# Fitting a minibinder to an ImmA/IrrE family metallo-endopeptidase

The site on this ImmA/IrrE family metallo-endopeptidase from Prevotellaceae posed a problem of mixed chemistry. An arginine-rich helix lay beside a helix bearing acidic and hydrophobic side chains, with a strand and a cluster of histidines nearby. A 66-residue minibinder had to meet opposite charges, nonpolar surface and exposed backbone at once.

Target sequence: MTEQEIYIDRYDWTVHVMYDVHAKDAMKIRRHLRDLGCSGIPLEDACNLVLEGEANKGITYSNVDVRKSVVVIGWTTSKAECMNSLSHEMLHVVQHISEQFLINMYGEEACYLLGGLVQACYRRKG

Starting binder sequence: MAENFTPEELEKFREMMAEFEANFPEKAEALGIESPEDKEDFYEDEIEAIAQRVLGRVPREQRLSV

Modelled complex:
């Protein structure tokens, strides 16, 4: 499992991304989610998803009070599947930020936000 | 936890707690939980999740997507 933090200056938002997550990483994921305020059924469901250990899975959790997201990119069977999962989860990040800042999801601002996030992830993963 | 359980909800809660407690060692091992503090946190988290399932509600919206 590798990790990255991305800071989005425009929204004062931090995204903590974890790559290549396997079932053995479940306690680490649980700790990150719990520390960011995830609780109850959502926390249980997220932990169980990681423990199942299936390929091509992901999780995005956001706490708007501290403007932070945790993103889980599960292990993948190919680079193409990795880009699929990464893009999927980054769109969830954009949706969560947009709910807080009332960004039009059909406008160019959302497009640029998504593109910037994916670009930052690609530079890390190469 | 407020005492808002009906008698039927309380019975369901007791059942789910009994099952959780019976399986606790196996679940803690699967997660790799070793410290007493982590065990207590896990126990508290599971109590909260069970209460929510019994009541059929989540007290506040959480932004978790998959």
């Amino acid at each position: 499992m590798t990790e990255q933090e991305i800071y989005i200056d425009r929204y004062d938002w931090t995204v903590h991304v974890m790559y290549d997550v396997h079932a053995k990483d479940a306690m680490k994921i649980r700790r990150h989610l719990r520390d960011l305020g995830c609780s109850g059924i959502p926390l249980e469901d997220a932990c169980n998803l990681v423990l199942e250990g299936e390929a091509n899975k992901g999780i995005t959790y956001s706490n708007v009070d501290v403007r932070k997201s945790v993103v889980v990119i599960g292990w993948t069977t190919s680079k193409a599947e990795c880009m699929n999962s990464l893009s999927h989860e980054m769109l969830h990040v954009v949706q969560h930020i947009s709910e807080q800042f009332l960004i039009n999801m059909y406008g160019e601002e959302a497009c640029y936000l998504l593109g910037g996030l994916v670009q930052a992830c690609y530079r890390r993963k190469g | 936890m407020a005492e808002n359980f009906t008698p039927e909800e309380l019975e369901k809660f007791r059942e789910m707690m009994a099952e959780f407690e019976a399986n606790f060692p196996e679940k803690a091992e699967a997660l790799g939980i070793e410290s007493p503090e982590d065990k207590e946190d896990f126990y508290e988290d599971e109590i909260e999740a069970i209460a929510q399932r019994v009541l059929g509600r989540v007290p506040r919206e959480q932004r978790l997507s998959v």

All structures and outcomes described here were computed, and none was measured. In the starting model, the binder's second helix lay across the target's helices, while its C-terminal loop ran along the target strand to the histidines. Each variant was compared with the parent, meaning the best design up to that point.

## Q52E

Q52E: no real change in predicted binding. In the binder's second helix, glutamate rested against target G40 and I41 and hydrogen-bonded to the I41 backbone, just as glutamine had. The two side chains have similar shapes and can both accept a hydrogen bond, which probably made them interchangeable. The parent kept Q52.

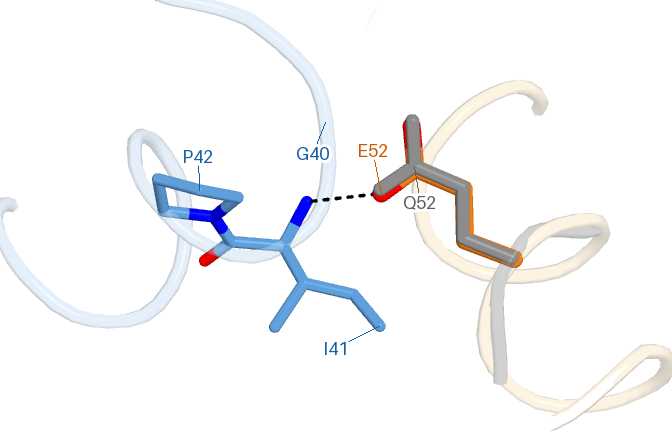
Q52E beside target G40, I41 and P42, with the old side chain in gray, the new one in orange and target residues in blue. Each close-up shows one of several predicted models, with close polar atoms joined by dashes; some don't hold up in repeat predictions, and the text doesn't count them.

## D41Q

Following D41Q, the modelled complex was far less stable. Binder D41, in the second helix, had formed salt bridges with target R31 and R34 and a backbone hydrogen bond to target R30. The variant could not be placed reliably, so its contacts were unknown, but removing a negative charge beside these arginines was a plausible cause. The change was dropped.

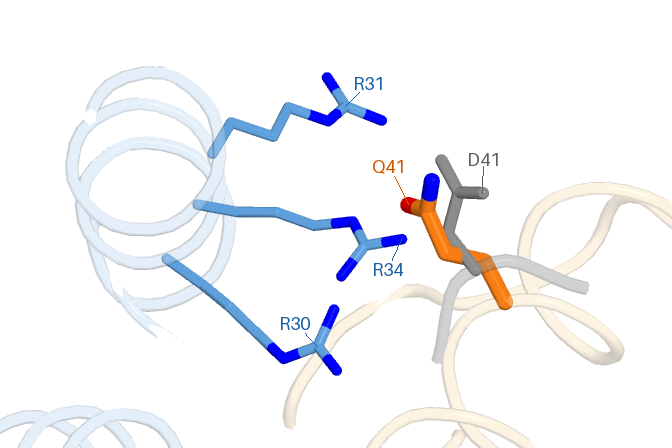
D41Q with target R30, R31 and R34.

## L31M+V58M

The outcome of L31M+V58M was a large gain in predicted binding. In the binder's first helix, L31 had touched target A26 and L51; methionine kept these and also reached target M27, R30 and C47. In the C-terminal loop, binder V58 had only grazed target I41, whereas M58 settled against I41 and P42.

Long, flexible methionines seemed to cover surface that the shorter, branched residues missed, although neither change was tested alone. Binder D41 lost its salt bridge to target R31, and binder Q62 a hydrogen bond to target S39. This variant became the parent.

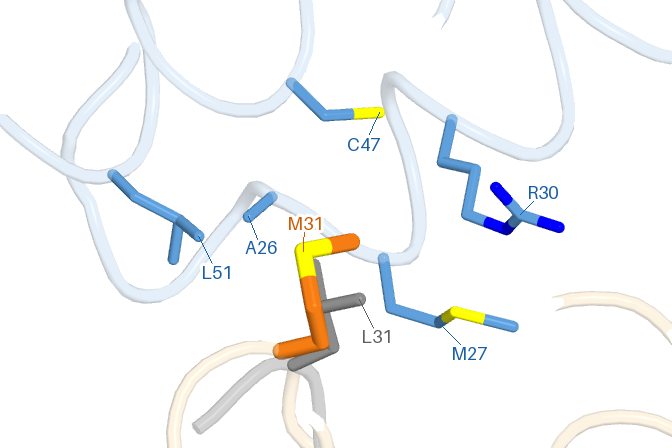
L31M among target A26, M27, R30, C47 and L51.

## R63K

The R63K change compromised predicted affinity. In the binder's C-terminal loop, lysine preserved arginine's backbone pairing with target S62, its packing against V64 and H96, and its salt bridge to E99. Nearby, target S39 lost a hydrogen bond from binder R60 and gained one from binder Q62. These contacts did not clearly explain the loss, and R63 stayed.

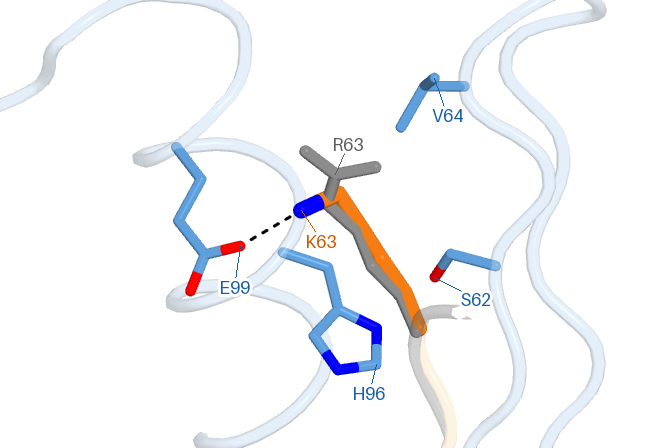
R63K with target S62, V64, H96 and E99.

## D45W

With D45W in place, the binder was predicted to fall far short of the parent. Binder D45, in the second helix, had bridged to target R30 and R34 and lain against R34 and L43. The variant gave no trustworthy model of the complex. Lost charge, added bulk or both could have been responsible, and the aspartate was retained.

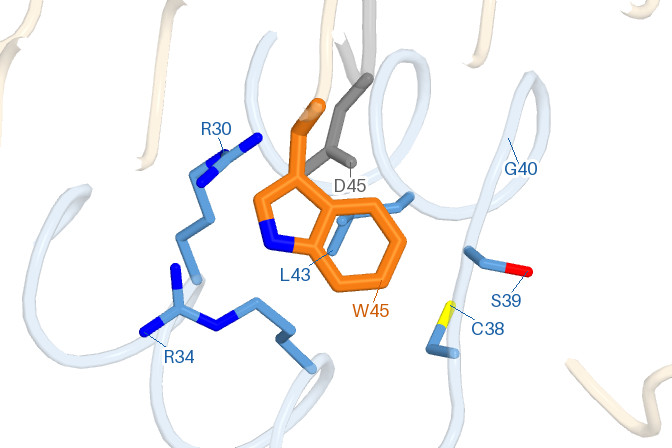
Binder D45W near target R30, R34 and L43.

## Q52F

In the calculations, Q52F appeared to weaken binding severely. Binder Q52 had contacted target I41 and hydrogen-bonded to its backbone; with phenylalanine, the binding geometry was uncertain. Since glutamate had been tolerated here, the position seemed to need a slender polar group rather than an aromatic ring unable to make that bond. The parent stood.

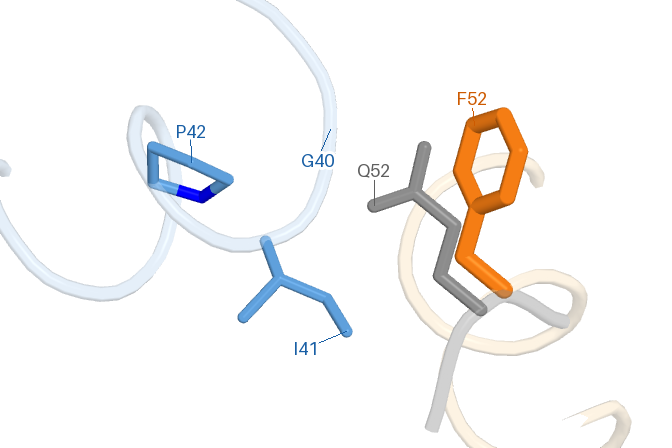
Q52F beside target G40, I41 and P42.

## L64T

L64T: a worse binder, by prediction. Binder L64, in the C-terminal loop, had nestled against target P42, I59 and Y61, while threonine only brushed P42, T60 and Y61. The smaller, more polar residue probably left this hydrophobic patch underfilled. Binder R60 also lost its hydrogen bonds to target G37 and S39, and binder M31 its packing against target M27. Leucine was kept.

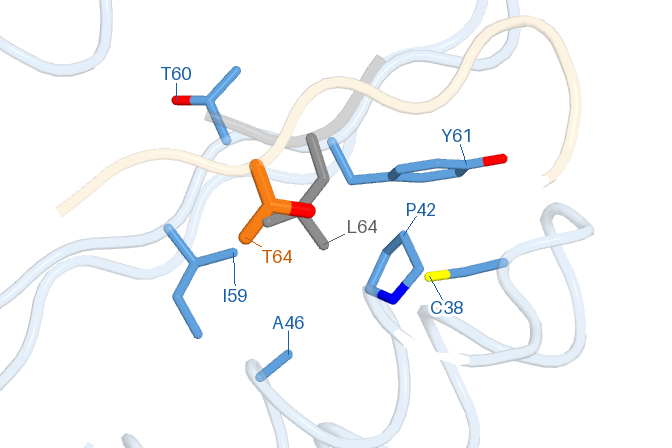
L64T with target P42, I59, T60 and Y61.

## E40K

Following E40K, the complex was predicted to be more stable. Neither glutamate nor lysine at this position in the binder's second helix made a lasting target contact, and the only other difference was lost packing between binder M31 and target M27. The contacts therefore did not explain the gain. One possibility was that lysine eased repulsion within a very acidic binder helix. E40K joined L31M+V58M in the parent.

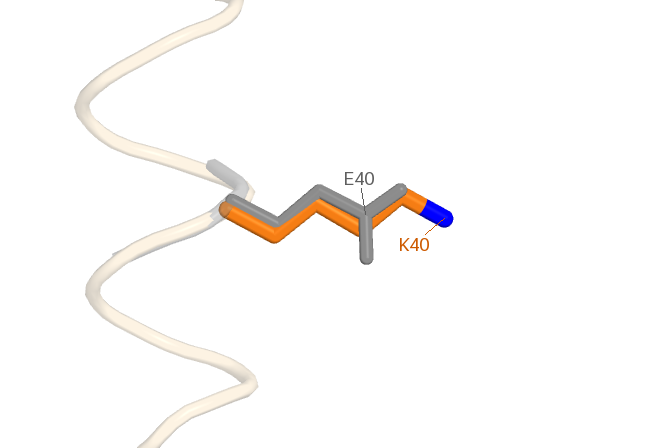
E40K on the binder, with no target residue near enough to be drawn.

## D41Q on the L31M+E40K+V58M parent

The outcome of D41Q on this parent was a loss of predicted binding. Glutamine still lay against target R34 but lacked aspartate's salt bridge to it, again suggesting that the charge mattered. Binder M31 also shifted, regaining packing with target M27 while losing a backbone hydrogen bond to it and contact with target C47. The penalty was milder than on the starting design, but D41 stayed.

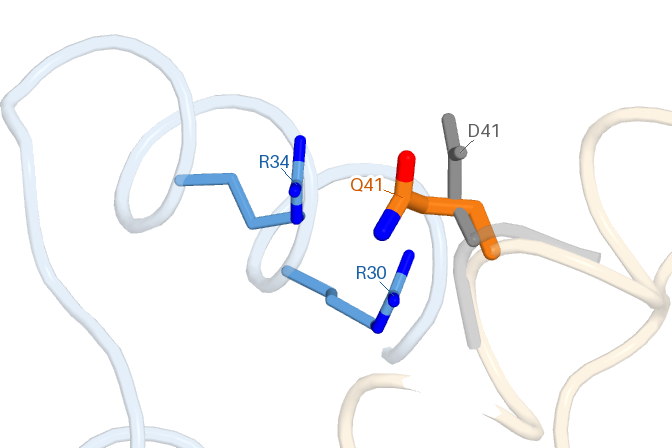
D41Q with target R30 and R34.

## R60E

The R60E change lowered computed affinity. Binder R60, in the C-terminal loop, had hydrogen-bonded to the backbone of target G37, whereas glutamate found no stable partner. Arginine can donate a hydrogen bond to a backbone carbonyl and glutamate cannot, which may explain the result. A salt bridge appeared between binder K27 and target E44, but the change was not kept.

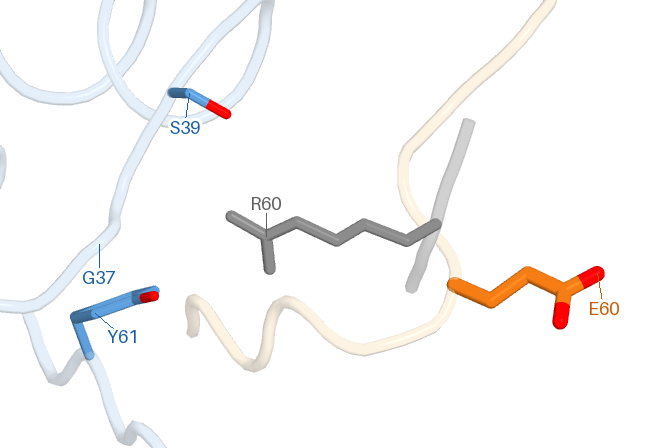
R60E near target G37, S39 and Y61.

## R63P

With R63P in place, the modelled binder underperformed the parent by a wide margin. Proline retained a backbone hydrogen bond with target S62 and contact with V64 and H96, but lost the salt bridge to E99. Despite some new contacts elsewhere, binder R60, Q62 and L64 let go of target G37, P42 and I59, respectively. Lysine had cost less, so both the missing charge and proline's rigid backbone may have contributed. R63 was retained.

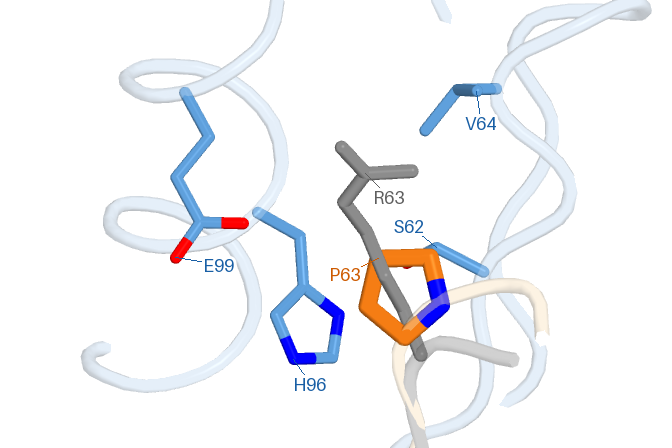
R63P with target S62, V64, H96 and E99.

## D41Q+E61N

According to the calculations, D41Q+E61N appeared to compromise binding. Binder Q41 replaced the salt bridge to target R34 with a hydrogen bond. In the C-terminal loop, binder E61 had lacked a steady partner, whereas N61 hydrogen-bonded to target N63, D65 and the V64 backbone. Among other shifts, binder K27, M31 and R60 lost hydrogen bonds to target N48, M27 and G37, respectively. D41Q alone had already been unfavorable, so the part played by E61N was unclear. Neither was kept.

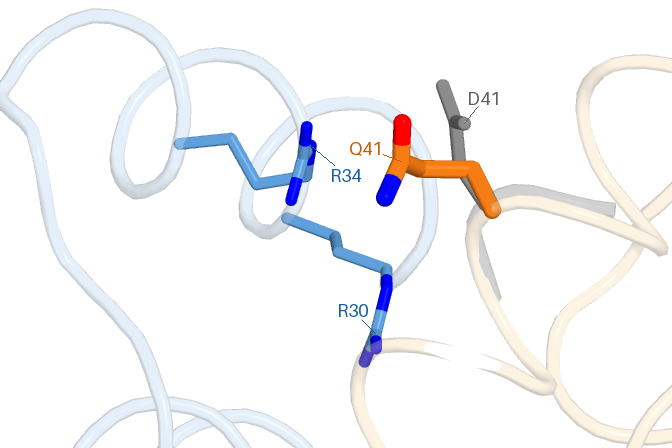
The D41Q change of this pair, with target R30 and R34.

## E11A+E61N

E11A+E61N: a weaker predicted binder. Position 11, in the binder's first helix, had no persistent target contact before or after. Binder N61 again engaged target V64 and D65, and the same hydrogen bonds from binder K27, M31 and R60 disappeared. The new contacts may have come at the expense of existing ones, although an effect of E11A could not be excluded. The parent was unchanged.

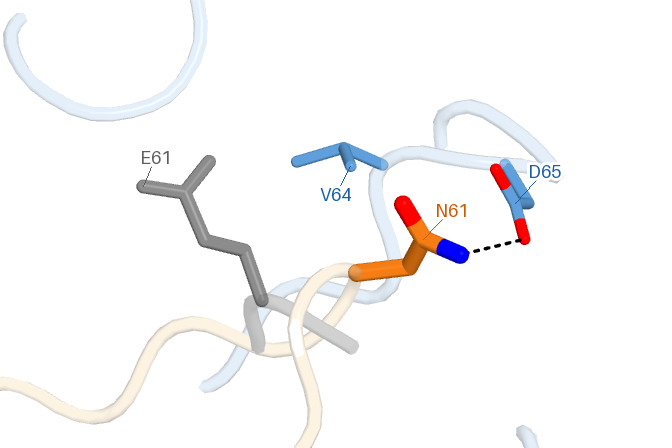
E61N beside target V64 and D65, with the old binder laid onto the new pose.

## L64I+S65Q

Following L64I+S65Q, the computed complex was less stable. Both loop positions kept their partners: binder I64 met target P42, I59 and Y61, and binder Q65 met target T60, H92 and H96. However, the binder's terminal V66 lost its backbone hydrogen bonds to target H88 and H92. Altered branching or extra length may have displaced the chain end, but the two changes could not be separated. Both were dropped.

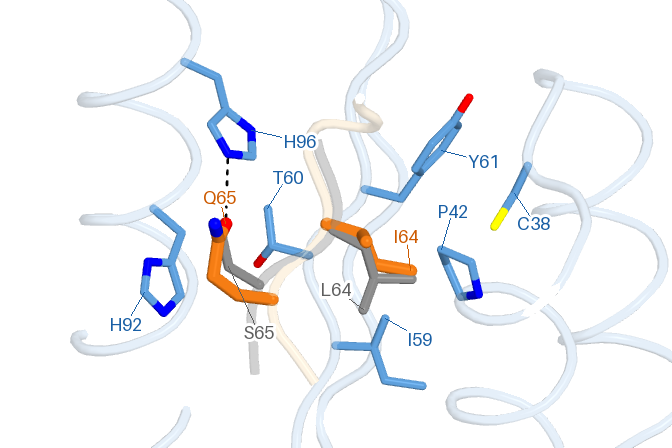
L64I+S65Q with target P42, I59, T60, Y61, H92 and H96.

## A30L

The outcome of A30L was a loss of predicted binding. Binder A30, in the first helix, had only skimmed target L51, and the larger leucine did no more. The contacts offered no explanation for the loss, and alanine stayed.

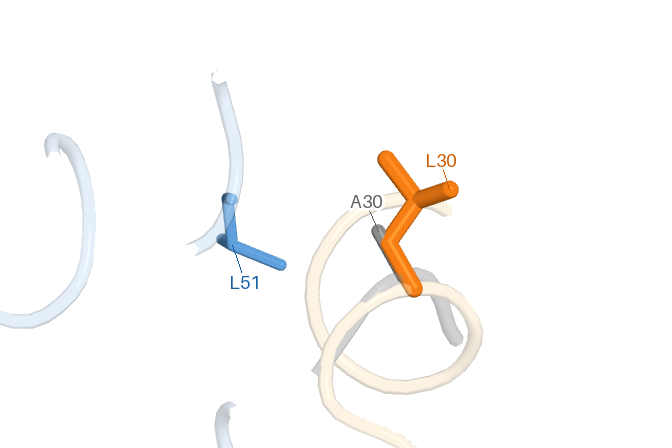
A30L beside target L51.

## E61N+R63K

The E61N+R63K changes reduced expected affinity. Binder N61 gained contacts with target V64 and D65, and binder K63 kept the salt bridge to target E99. Among other shifts, binder R60 lost its bond to target G37, as it had in every variant containing E61N. R63K had been unfavorable alone on an earlier parent, so either change could have contributed. Neither was carried forward.

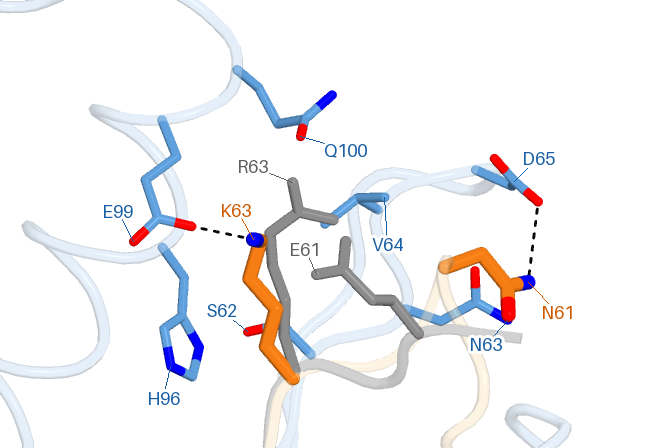
E61N+R63K with target S62, V64, D65, H96 and E99.

## The resulting design

The best design overall was L31M+E40K+V58M. It was predicted to bind far better than the starting design, and its interface was modelled with confidence.

Final binder sequence: MAENFTPEELEKFREMMAEFEANFPEKAEAMGIESPEDKKDFYEDEIEAIAQRVLGRMPREQRLSV

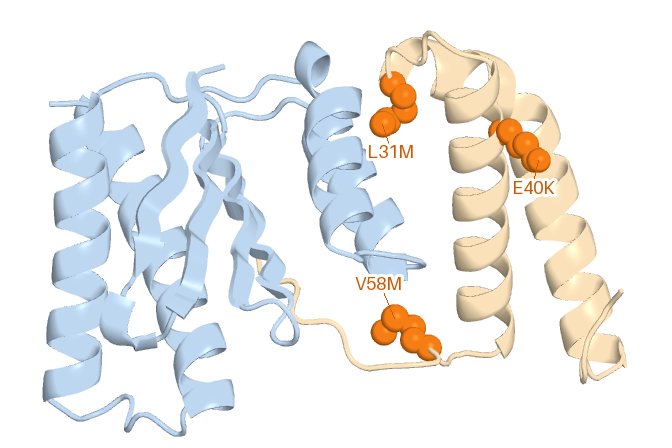
The whole final complex, with the target in pale blue, the binder in pale orange and the side chains changed by L31M+E40K+V58M as orange spheres.

## What the predictions favored for this target

Along the binder's second helix, the predictions favored acidic side chains at D41 and D45, facing the target's arginines, particularly R34. Binder position 52 suited glutamine or glutamate, either of which could bond to the target I41 backbone. Lysine was preferred to glutamate at binder position 40, despite making no steady contact.

For nonpolar contact, they favored methionines at binder positions 31 and 58, tested only as a pair, against the target surfaces around A26 and L51 and around I41 and P42. The binder's C-terminal loop did best with R60 reaching the target G37 backbone, R63 pairing with target E99, and L64 covering target P42, I59 and Y61. Binder S65 and V66 completed the interface at the target histidines.

The predictions argued against neutralizing binder D41, placing bulky aromatics at binder positions 45 or 52, enlarging A30 to leucine, reversing the charge of R60, shrinking L64 to threonine, or replacing R63 with proline or even lysine. They also gave no support to adding hydrogen bonds through E61N, which in every combination tried came with the loss of existing ones.